# Side-chain preferences of a minibinder against sarcosine oxidase subunit delta

The target was the delta subunit of sarcosine oxidase from Corynebacterium sp. Its binding site spanned a helical region rich in aromatic residues, an adjoining face of strands bearing several basic side chains, and the neighbouring loops. All structures and outcomes described here were computed, and none was measured in an assay.

Target sequence: MMLIECPNCGPRNENEFKYGGEAHVAYPEDPNALSDKEWSRYLFYRGNKKGIFAERWVHSGGCRKWFNALRDTVSYEFKAVYRAGEARPQLDSTEGGTR

Starting minibinder, 89 residues: GPADLRRVDRLLEEARRSIGGVPEPARERFRKMAGKYRERVARGEISLKEFLRLMKLEIEWLSNAIFKNPNIPALTDLFLAVQRALPRQ

Folding the sequences together gives this model.
């Protein structure tokens, strides 16, 4: 059982959270002019890469707020959590993604 | 199947209530796309799982592209209702 550090609630059991997909997605903006091609790109352009991946999460069993995380998709380790709307933090390469 | 379509229709009823605050033309677009996906389930062209994935992406788009804010309570509730309908991962 793993704790995840909710930016609003502090550490909570992992089962209180739901994965929400890739963070920092470039969303199509104009619904009146949205072509089928633009929509298809949004639907099917998703990262699923080995290594550190930026993800959207929601604290579904608690505050119900969205936040982002950098997670290693091989080990499943959370390297950082940060509030929705904040820039992707840079993991410090001198210590393998410390602080 | 018929049970899957009943689940789809219950979810779409909840979605209708949840999108009341979405401005046009985005609200009508959401209804159109949801209806399209429903018909594809009814025709056996996509599974319940595929339908639910598409609905999550439509909801995510409303929050982030239209409202520029992931924390829209009605849409978060709808997202989580869709998530609860997915098969266990």
């Amino acid at each position: 059982m793993m704790l995840i550090e909710c930016p609003n609630c502090g550490p909570r059991n992992e089962n209180e959270f739901k994965y929400g997909g890739e963070a920092h997605v470039a969303y199509p903006e104009d619904p009146n002019a949205l072509s089928d091609k633009e929509w298809s790109r949004y639907l099917f352009y998703r990262g699923n890469k080995k290594g550190i991946f930026a993800e959207r999460w929601v604290h579904s069993g608690g505050c119900r707020k969205w936040f982002n995380a950098l997670r290693d998709t091989v080990s499943y380790e959370f390297k950082a959590v940060y509030r929705a709307g904040e820039a992707r933090p840079q993991l410090d390469s001198t210590e393998g993604g410390t602080r | 199947g018929p049970a899957d379509l009943r689940r789809v229709d219950r979810l779409l009823e909840e979605a209708r209530r949840s999108i009341g605050g979405v401005p046009e033309p985005a609200r009508e677009r959401f209804r159109k796309m949801a209806g399209k996906y429903r018909e594809r389930v009814a025709r056996g062209e996509i599974s319940l799982k595929e339908f639910l994935r598409l609905m999550k992406l439509e909801i995510e788009w409303l929050s982030n592209a239209i409202f520029k804010n992931p924390n829209i309570p009605a849409l978060t509730d709808l997202f989580l209702a869709v998530q609860r309908a997915l098969p266990r991962q």

In the starting model, binder helices 2 and 3 lay against target Y27, P31, W39, Y42 and L43, while the following loop and helix 4 met target K18, R64, K65 and W66. Each trial mutated the best binder so far, termed the incumbent, and was compared with it.

## Helix 3 and the aromatic patch

Trial 1 made L57->F in helix 3, where the leucine rested on target Y42 and L43. The variant was predicted to be a worse binder than the incumbent and was set aside. Phenylalanine kept both contacts and reached target Y27 and W39, but binder Y37 and E58 lost their hydrogen bonds to W39. The larger ring probably disturbed the fit of its neighbours.

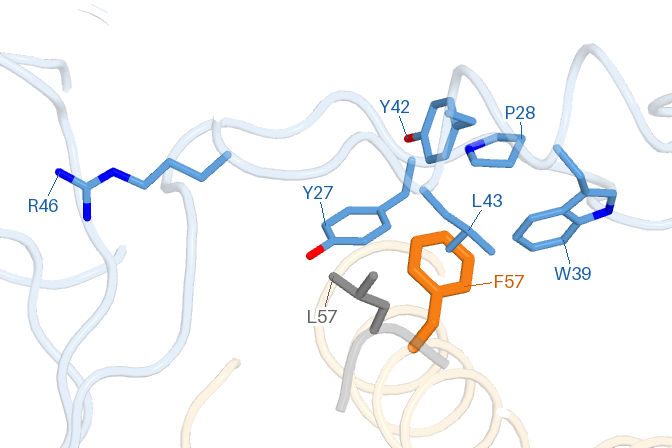
L57->F, with the old side chain in gray, the new one in orange and target residues, including Y27, W39, Y42 and L43, in blue. Only one of the repeated predictions is pictured each time, with dashes for its possible hydrogen bonds; only those that persist from model to model count as bonds in the text.

Trial 2 combined W61->Y, N64->Y and A65->I in helix 3 with F79->S in helix 4. Binder W61 had lain against target Y27, P31 and W39 and hydrogen-bonded to the P28 backbone. Binder N64 and, marginally, A65 had touched target Y27, while binder F79 covered target W66. The set was predicted to destabilize the complex severely and was dropped. Y61 bonded instead to the backbone of target E29, Y64 met target Y27 and R56, and I65 leaned on target Y27, but S79 hardly reached target W66. Crowding in helix 3 or lost aromatic packing in helix 4 could have been responsible.

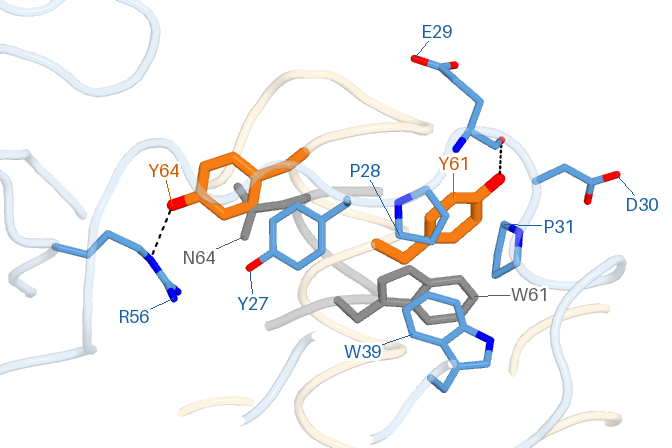
W61->Y and N64->Y, with target Y27, E29, P31, W39 and R56.

Trial 3 made W61->A alone, removing the indole that touched target Y27, P28, P31 and W39. The starting design was outperformed in the prediction, and the variant became the incumbent. Alanine touched only target W39, but helix 2 gained contacts: binder P25 met target P31 and N32, and binder A26 met target Y27. The tryptophan had probably kept helix 2 from settling against the target, despite its own extensive contacts.

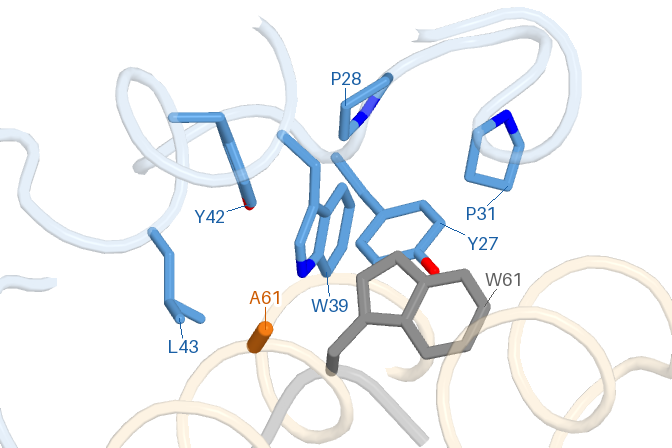
W61->A, with target Y27, P28, P31 and W39.

Trial 4 made N64->F, replacing an asparagine that now sat against target V25 and Y27 and hydrogen-bonded to Y42. Predicted binding was weaker, so asparagine stayed. The ring touched target V25, Y27 and R56 but could not bond to Y42, and helix 2 lost polar links to target N32 and D36. The position seemed poorly suited to aromatic bulk.

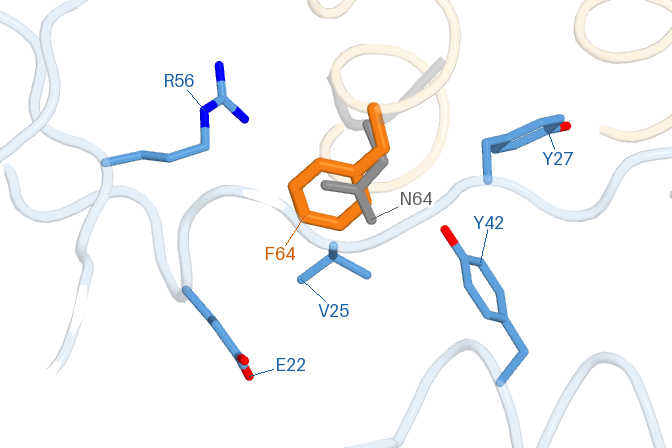
N64->F, with target V25, Y27, Y42 and R56.

Trial 5 made E60->N at a helix 3 glutamate that by now only grazed target G20. The variant was modelled as an equally good binder and was not adopted. Asparagine merely brushed target G20 and R56, suggesting that neither side chain contributed much.

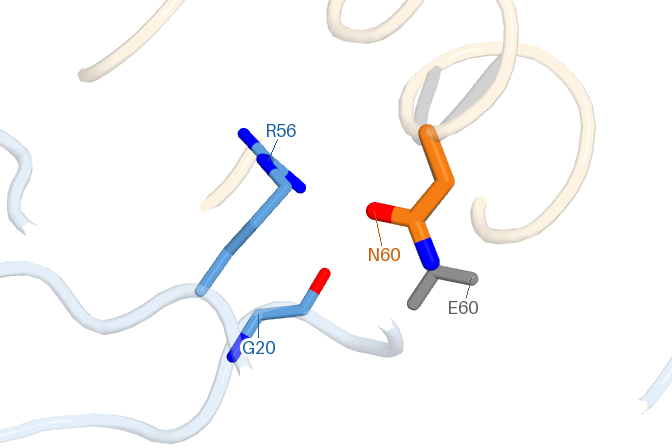
E60->N, with target G20 and R56.

## Helix 2 and the polar rim

Trial 6 combined E28->R in helix 2, F67->E in the loop after helix 3, and R84->D and P87->E in helix 4. Binder E28 had hydrogen-bonded to target N32, F67 had skimmed target G85, and the other two lacked steady contacts. Together the mutations were predicted to stabilize the complex, and all four were carried forward. E67 hydrogen-bonded to both the backbone and side chain of target H24, and E87 formed a salt bridge with target K18. R28 still touched target N32, while D84 had no lasting partner. The new polar pairings offered a plausible explanation, although no single mutation could be credited.

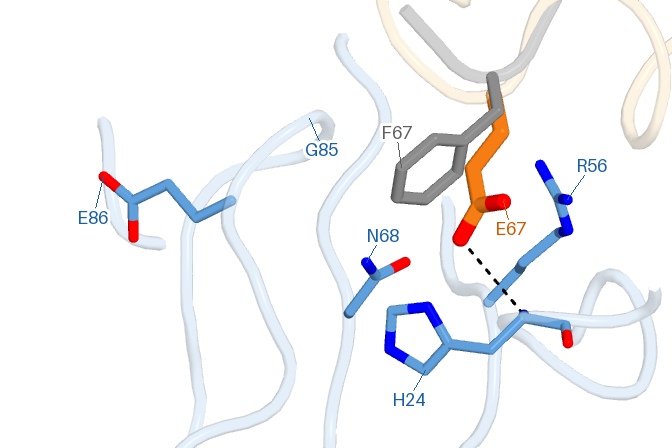
F67->E, with target H24, R56 and G85.

Trial 7 made K32->R in helix 2, where the lysine formed a salt bridge with target D36. The incumbent was matched in the prediction and stayed in place. Arginine formed the same bridge, so either positive group apparently served beside this aspartate.

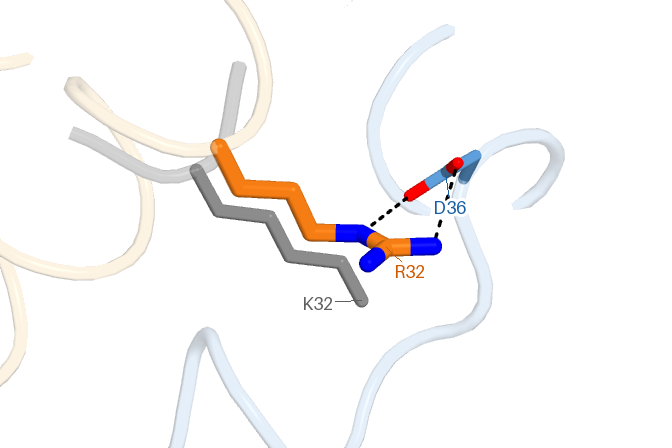
K32->R, with target D36.

Trial 8 made R29->W in helix 2. The arginine had lain along target P31 and W39, hydrogen-bonded to the P31 and L34 backbones, paired with D36 and bonded through its own backbone to N32. Computed binding was essentially no different, and arginine was retained. Tryptophan gave up those polar links but pressed against target P31, N32 and W39. Its broad ring may have made up in packing what was lost in polar bonding.

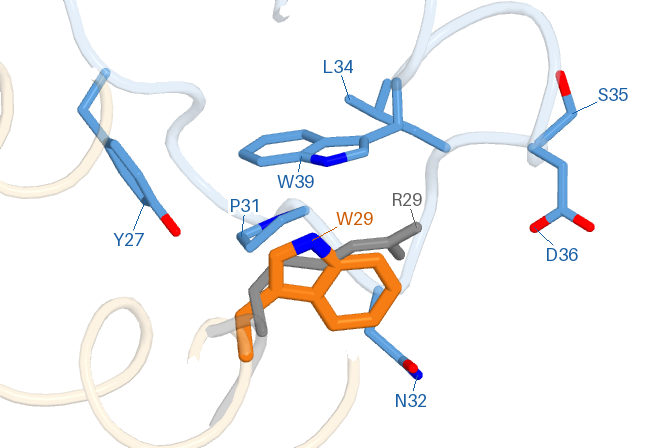
R29->W, with target P31, N32, L34, D36 and W39.

## Helix 3 between the target's helices and strands

Trial 9 made A61->V, where alanine touched only target W39. The variant was predicted to bind about as well as the incumbent, which kept alanine. Valine additionally reached target Y42 and L43. The position evidently had room for a small branched side chain, though the added contacts brought no clear benefit.

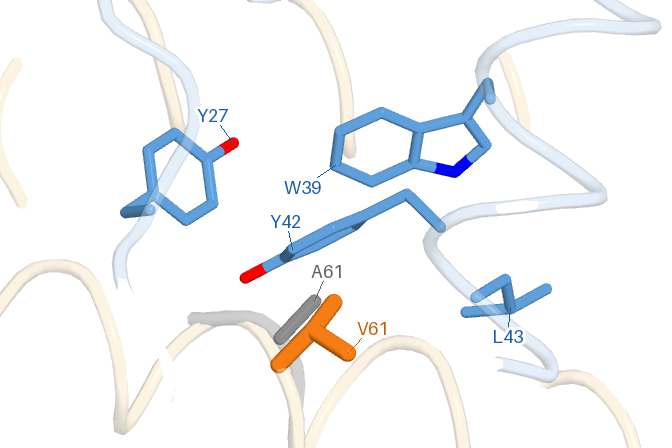
A61->V, with target Y27, W39, Y42 and L43.

Trial 10 made N64->S, shortening a residue that touched target V25 and Y27 and hydrogen-bonded to Y42 and R56. The modelled stability of the complex was about unchanged, and asparagine remained. Serine preserved the contact with target Y27 and the bond to R56. Because the bond to target Y42 proved dispensable here, the earlier cost of phenylalanine more likely arose from its bulk or nonpolar character.

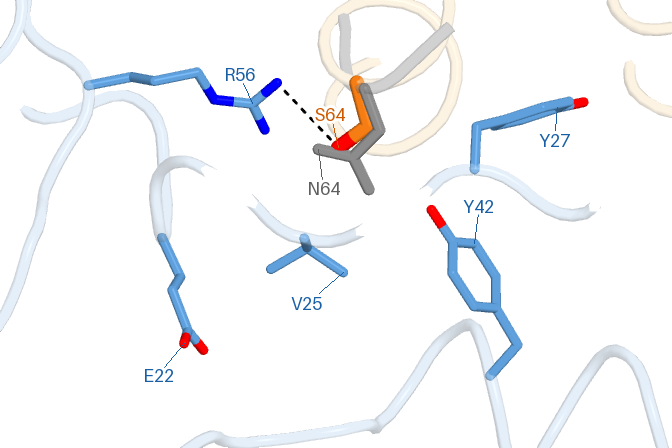
N64->S, with target V25, Y27, Y42 and R56.

Trial 11 made E60->T, where glutamate lay just within reach of target G20 and G21. The prediction put the variant level with the incumbent, which was kept. Threonine only grazed target G20, supporting the inference that this position needed neither length nor charge.

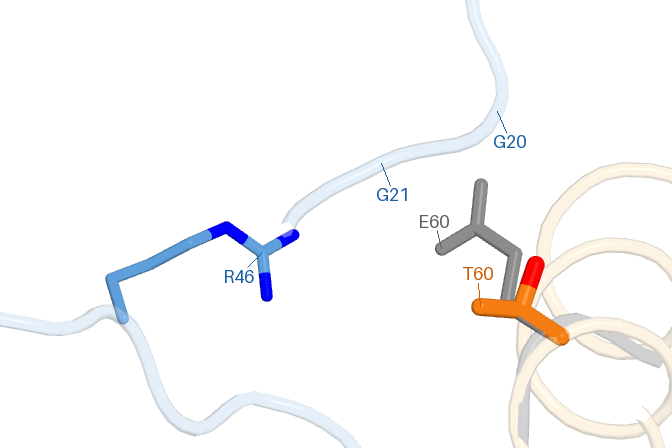
E60->T, with target G20, G21 and R46.

Trial 12 combined K36->R in helix 2, A65->F in helix 3, E67->S in the loop and T76->S in helix 4. The old residues had, respectively, paired with target D36, rested on Y27, and hydrogen-bonded to H24 and to W66. Binding was predicted to weaken, and the set was discarded. R36 and F65 kept their partners, S67 exchanged target H24 for a backbone bond with target G85, and S76 bonded to the backbone of target R64 while touching W66. Binder N64 also lost its packing against target V25 and Y27. The end of helix 3 may have shifted, but the cause was not isolated.

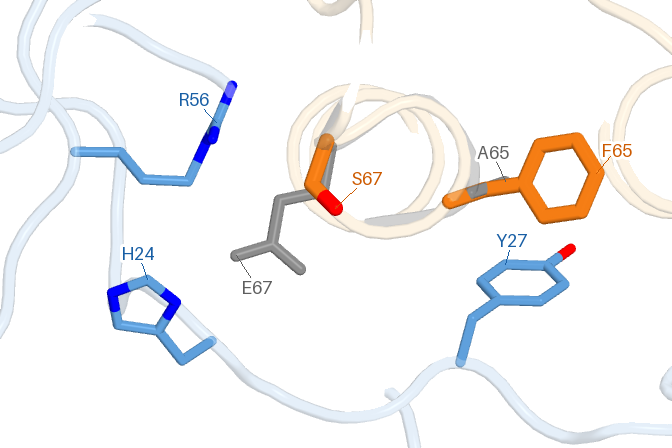
E67->S and A65->F, with target H24, Y27 and R56.

Trial 13 made S63->F at a helix 3 serine whose backbone hydrogen-bonded to target R56. The variant was predicted to be a slightly better binder and became the incumbent. Phenylalanine lay against target R56 and W66, although binder E67 lost its bond to the backbone of target H24. An aromatic ring suits the flat surfaces of arginine and tryptophan, which probably accounted for the small gain.

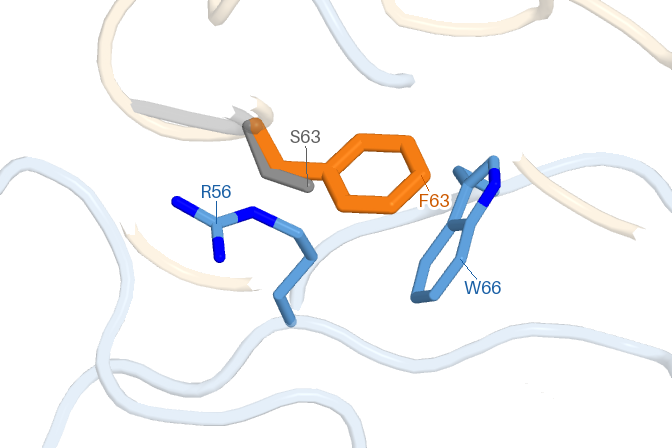
S63->F, with target R56 and W66.

Trial 14 made A65->F alone, at the alanine resting on target Y27. The complex was computed to be about as stable as before, so alanine stayed. The ring likewise touched only target Y27. Its tolerance here suggested that it had not by itself caused the loss in trial 12, although the backgrounds differed at binder position 63.

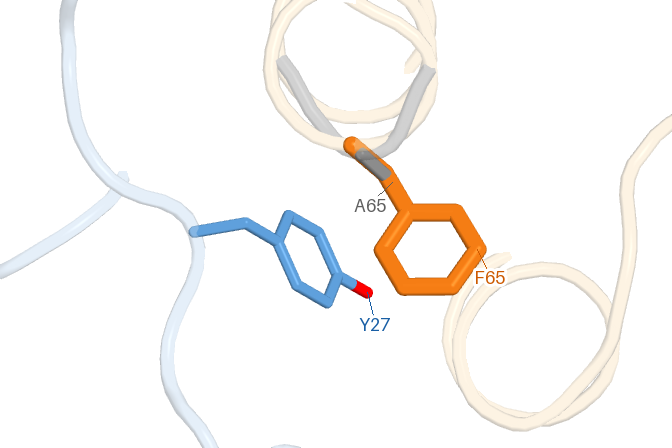
A65->F, with target Y27.

## The connecting loop and the flanks of the helices

Trial 15 made E67->H in the loop, where glutamate touched and hydrogen-bonded to target H24. The incumbent was equalled in predicted binding and was retained. Histidine left target H24 and made a backbone-to-backbone bond with target G85, as serine had. The H24 contact therefore appeared replaceable.

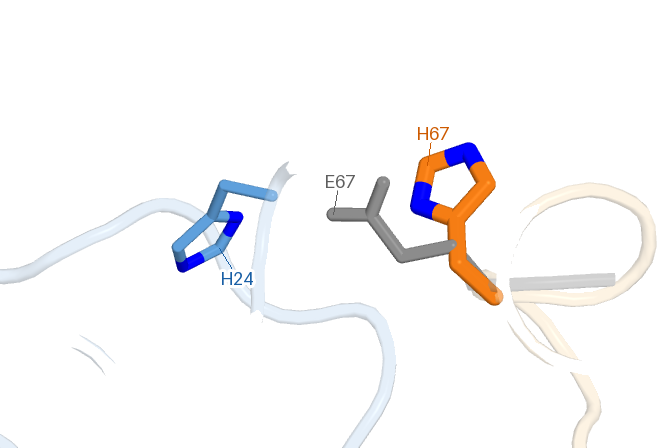
E67->H, with target H24.

Trial 16 made P25->M in helix 2, where proline sat against target P31 and bonded through its backbone to N32. On this prediction the mutation made no appreciable difference, and it was not kept. Methionine preserved both interactions and also reached target D30, whose charged side chain probably offered little to a nonpolar partner.

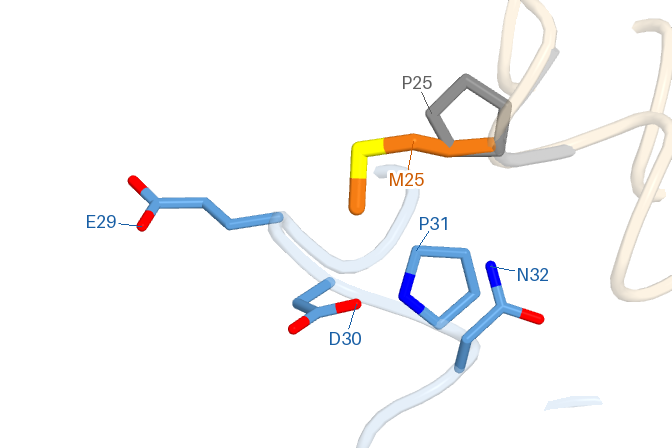
P25->M, with target D30, P31 and N32.

Trial 17 made E58->P in helix 3, replacing a glutamate that hydrogen-bonded to target W39 and touched L43. The variant was expected to bind as well as the incumbent, which remained. Proline kept only the contact with target L43. Since proline usually strains a helix and a hydrogen bond was also lost, the contacts did not explain this tolerance.

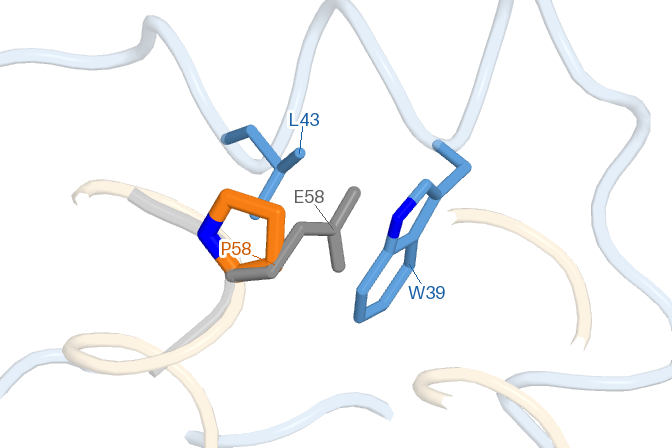
E58->P, with target W39 and L43.

Trial 18 made N71->D in the loop, where asparagine lay against target K65 and hydrogen-bonded to the W66 backbone. Predicted stability was essentially unchanged, and asparagine was kept. Aspartate reproduced both contacts without forming a salt bridge to target K65. A short side chain able to accept a hydrogen bond seemed sufficient.

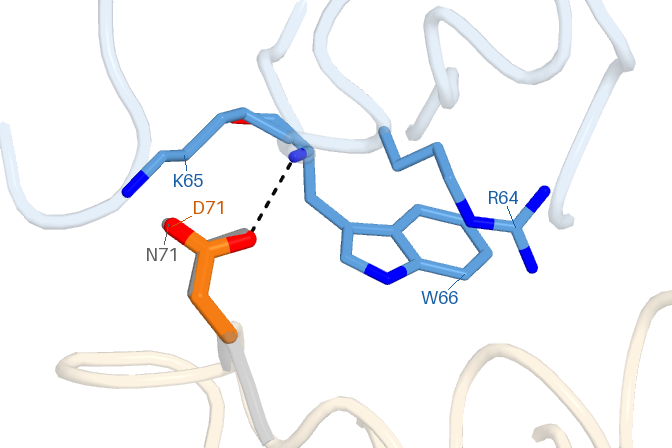
N71->D, with target R64, K65 and W66.

Trial 19 made R28->Q in helix 2, where arginine leaned on target N32. The variant matched the incumbent in the prediction and did not replace it. Glutamine held that contact and added a hydrogen bond to target N32, implying that positive charge was not required here.

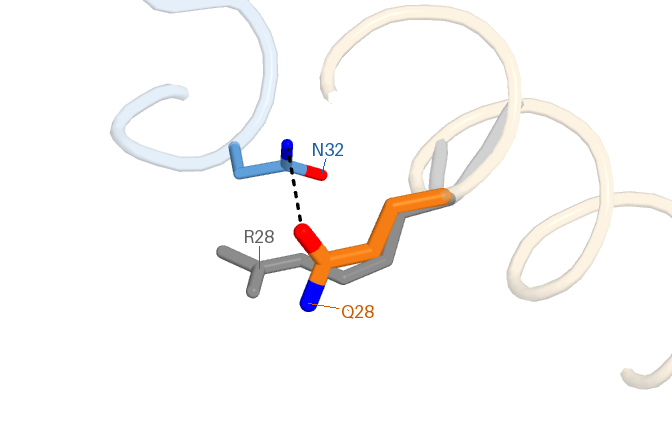
R28->Q, with target N32.

## The interface as a whole

The best design overall was that of trial 13, which carried E28->R, W61->A, S63->F, F67->E, R84->D and P87->E. It was predicted to bind far better than the start, and its interface was modelled with confidence.

Its sequence: GPADLRRVDRLLEEARRSIGGVPEPARRRFRKMAGKYRERVARGEISLKEFLRLMKLEIEALFNAIEKNPNIPALTDLFLAVQDALERQ

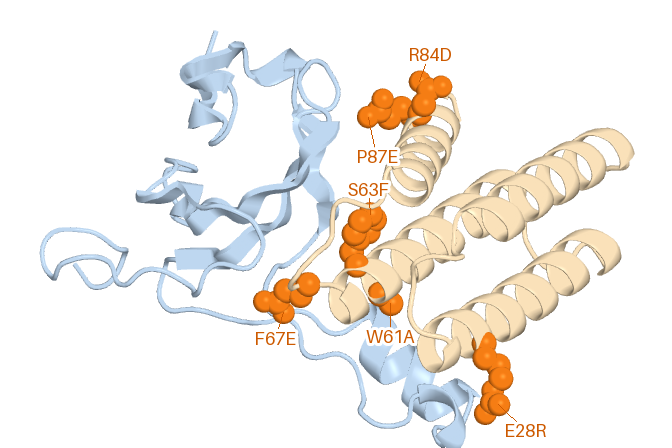
The final complex, with the target in pale blue, the binder in pale orange and side chains that differ from the start as orange spheres.

The predictions favored a small side chain, alanine or valine, at binder position 61, apparently allowing helices 2 and 3 to share the surface around target Y27, P31 and W39. They also favored a compact polar residue, asparagine or serine, at position 64 and, slightly, phenylalanine at 63 against target R56 and W66. Glutamates at binder positions 67 and 87, facing target H24 and K18, belonged to a favorable set, although histidine served equally at 67.

The rest of the modelled interface relied on basic binder residues at 29, 32 and 36 around target D36, with tryptophan an alternative at 29, and on leucines at 54 and 57 over target L43 and F44. Binder P70, N71, T76 and F79 surrounded target W66, and binder D77 paired with target R64, though most of these were never varied alone. Binder positions 25, 28, 58, 60, 65 and 71 tolerated the single mutations tried without gain.

The predictions argued against aromatic side chains at binder positions 57, 61 and 64 and, less certainly, against removing the ring at 79. Around the target's aromatic patch, they favored side chains that left room for their neighbours over those that simply touched more of the target.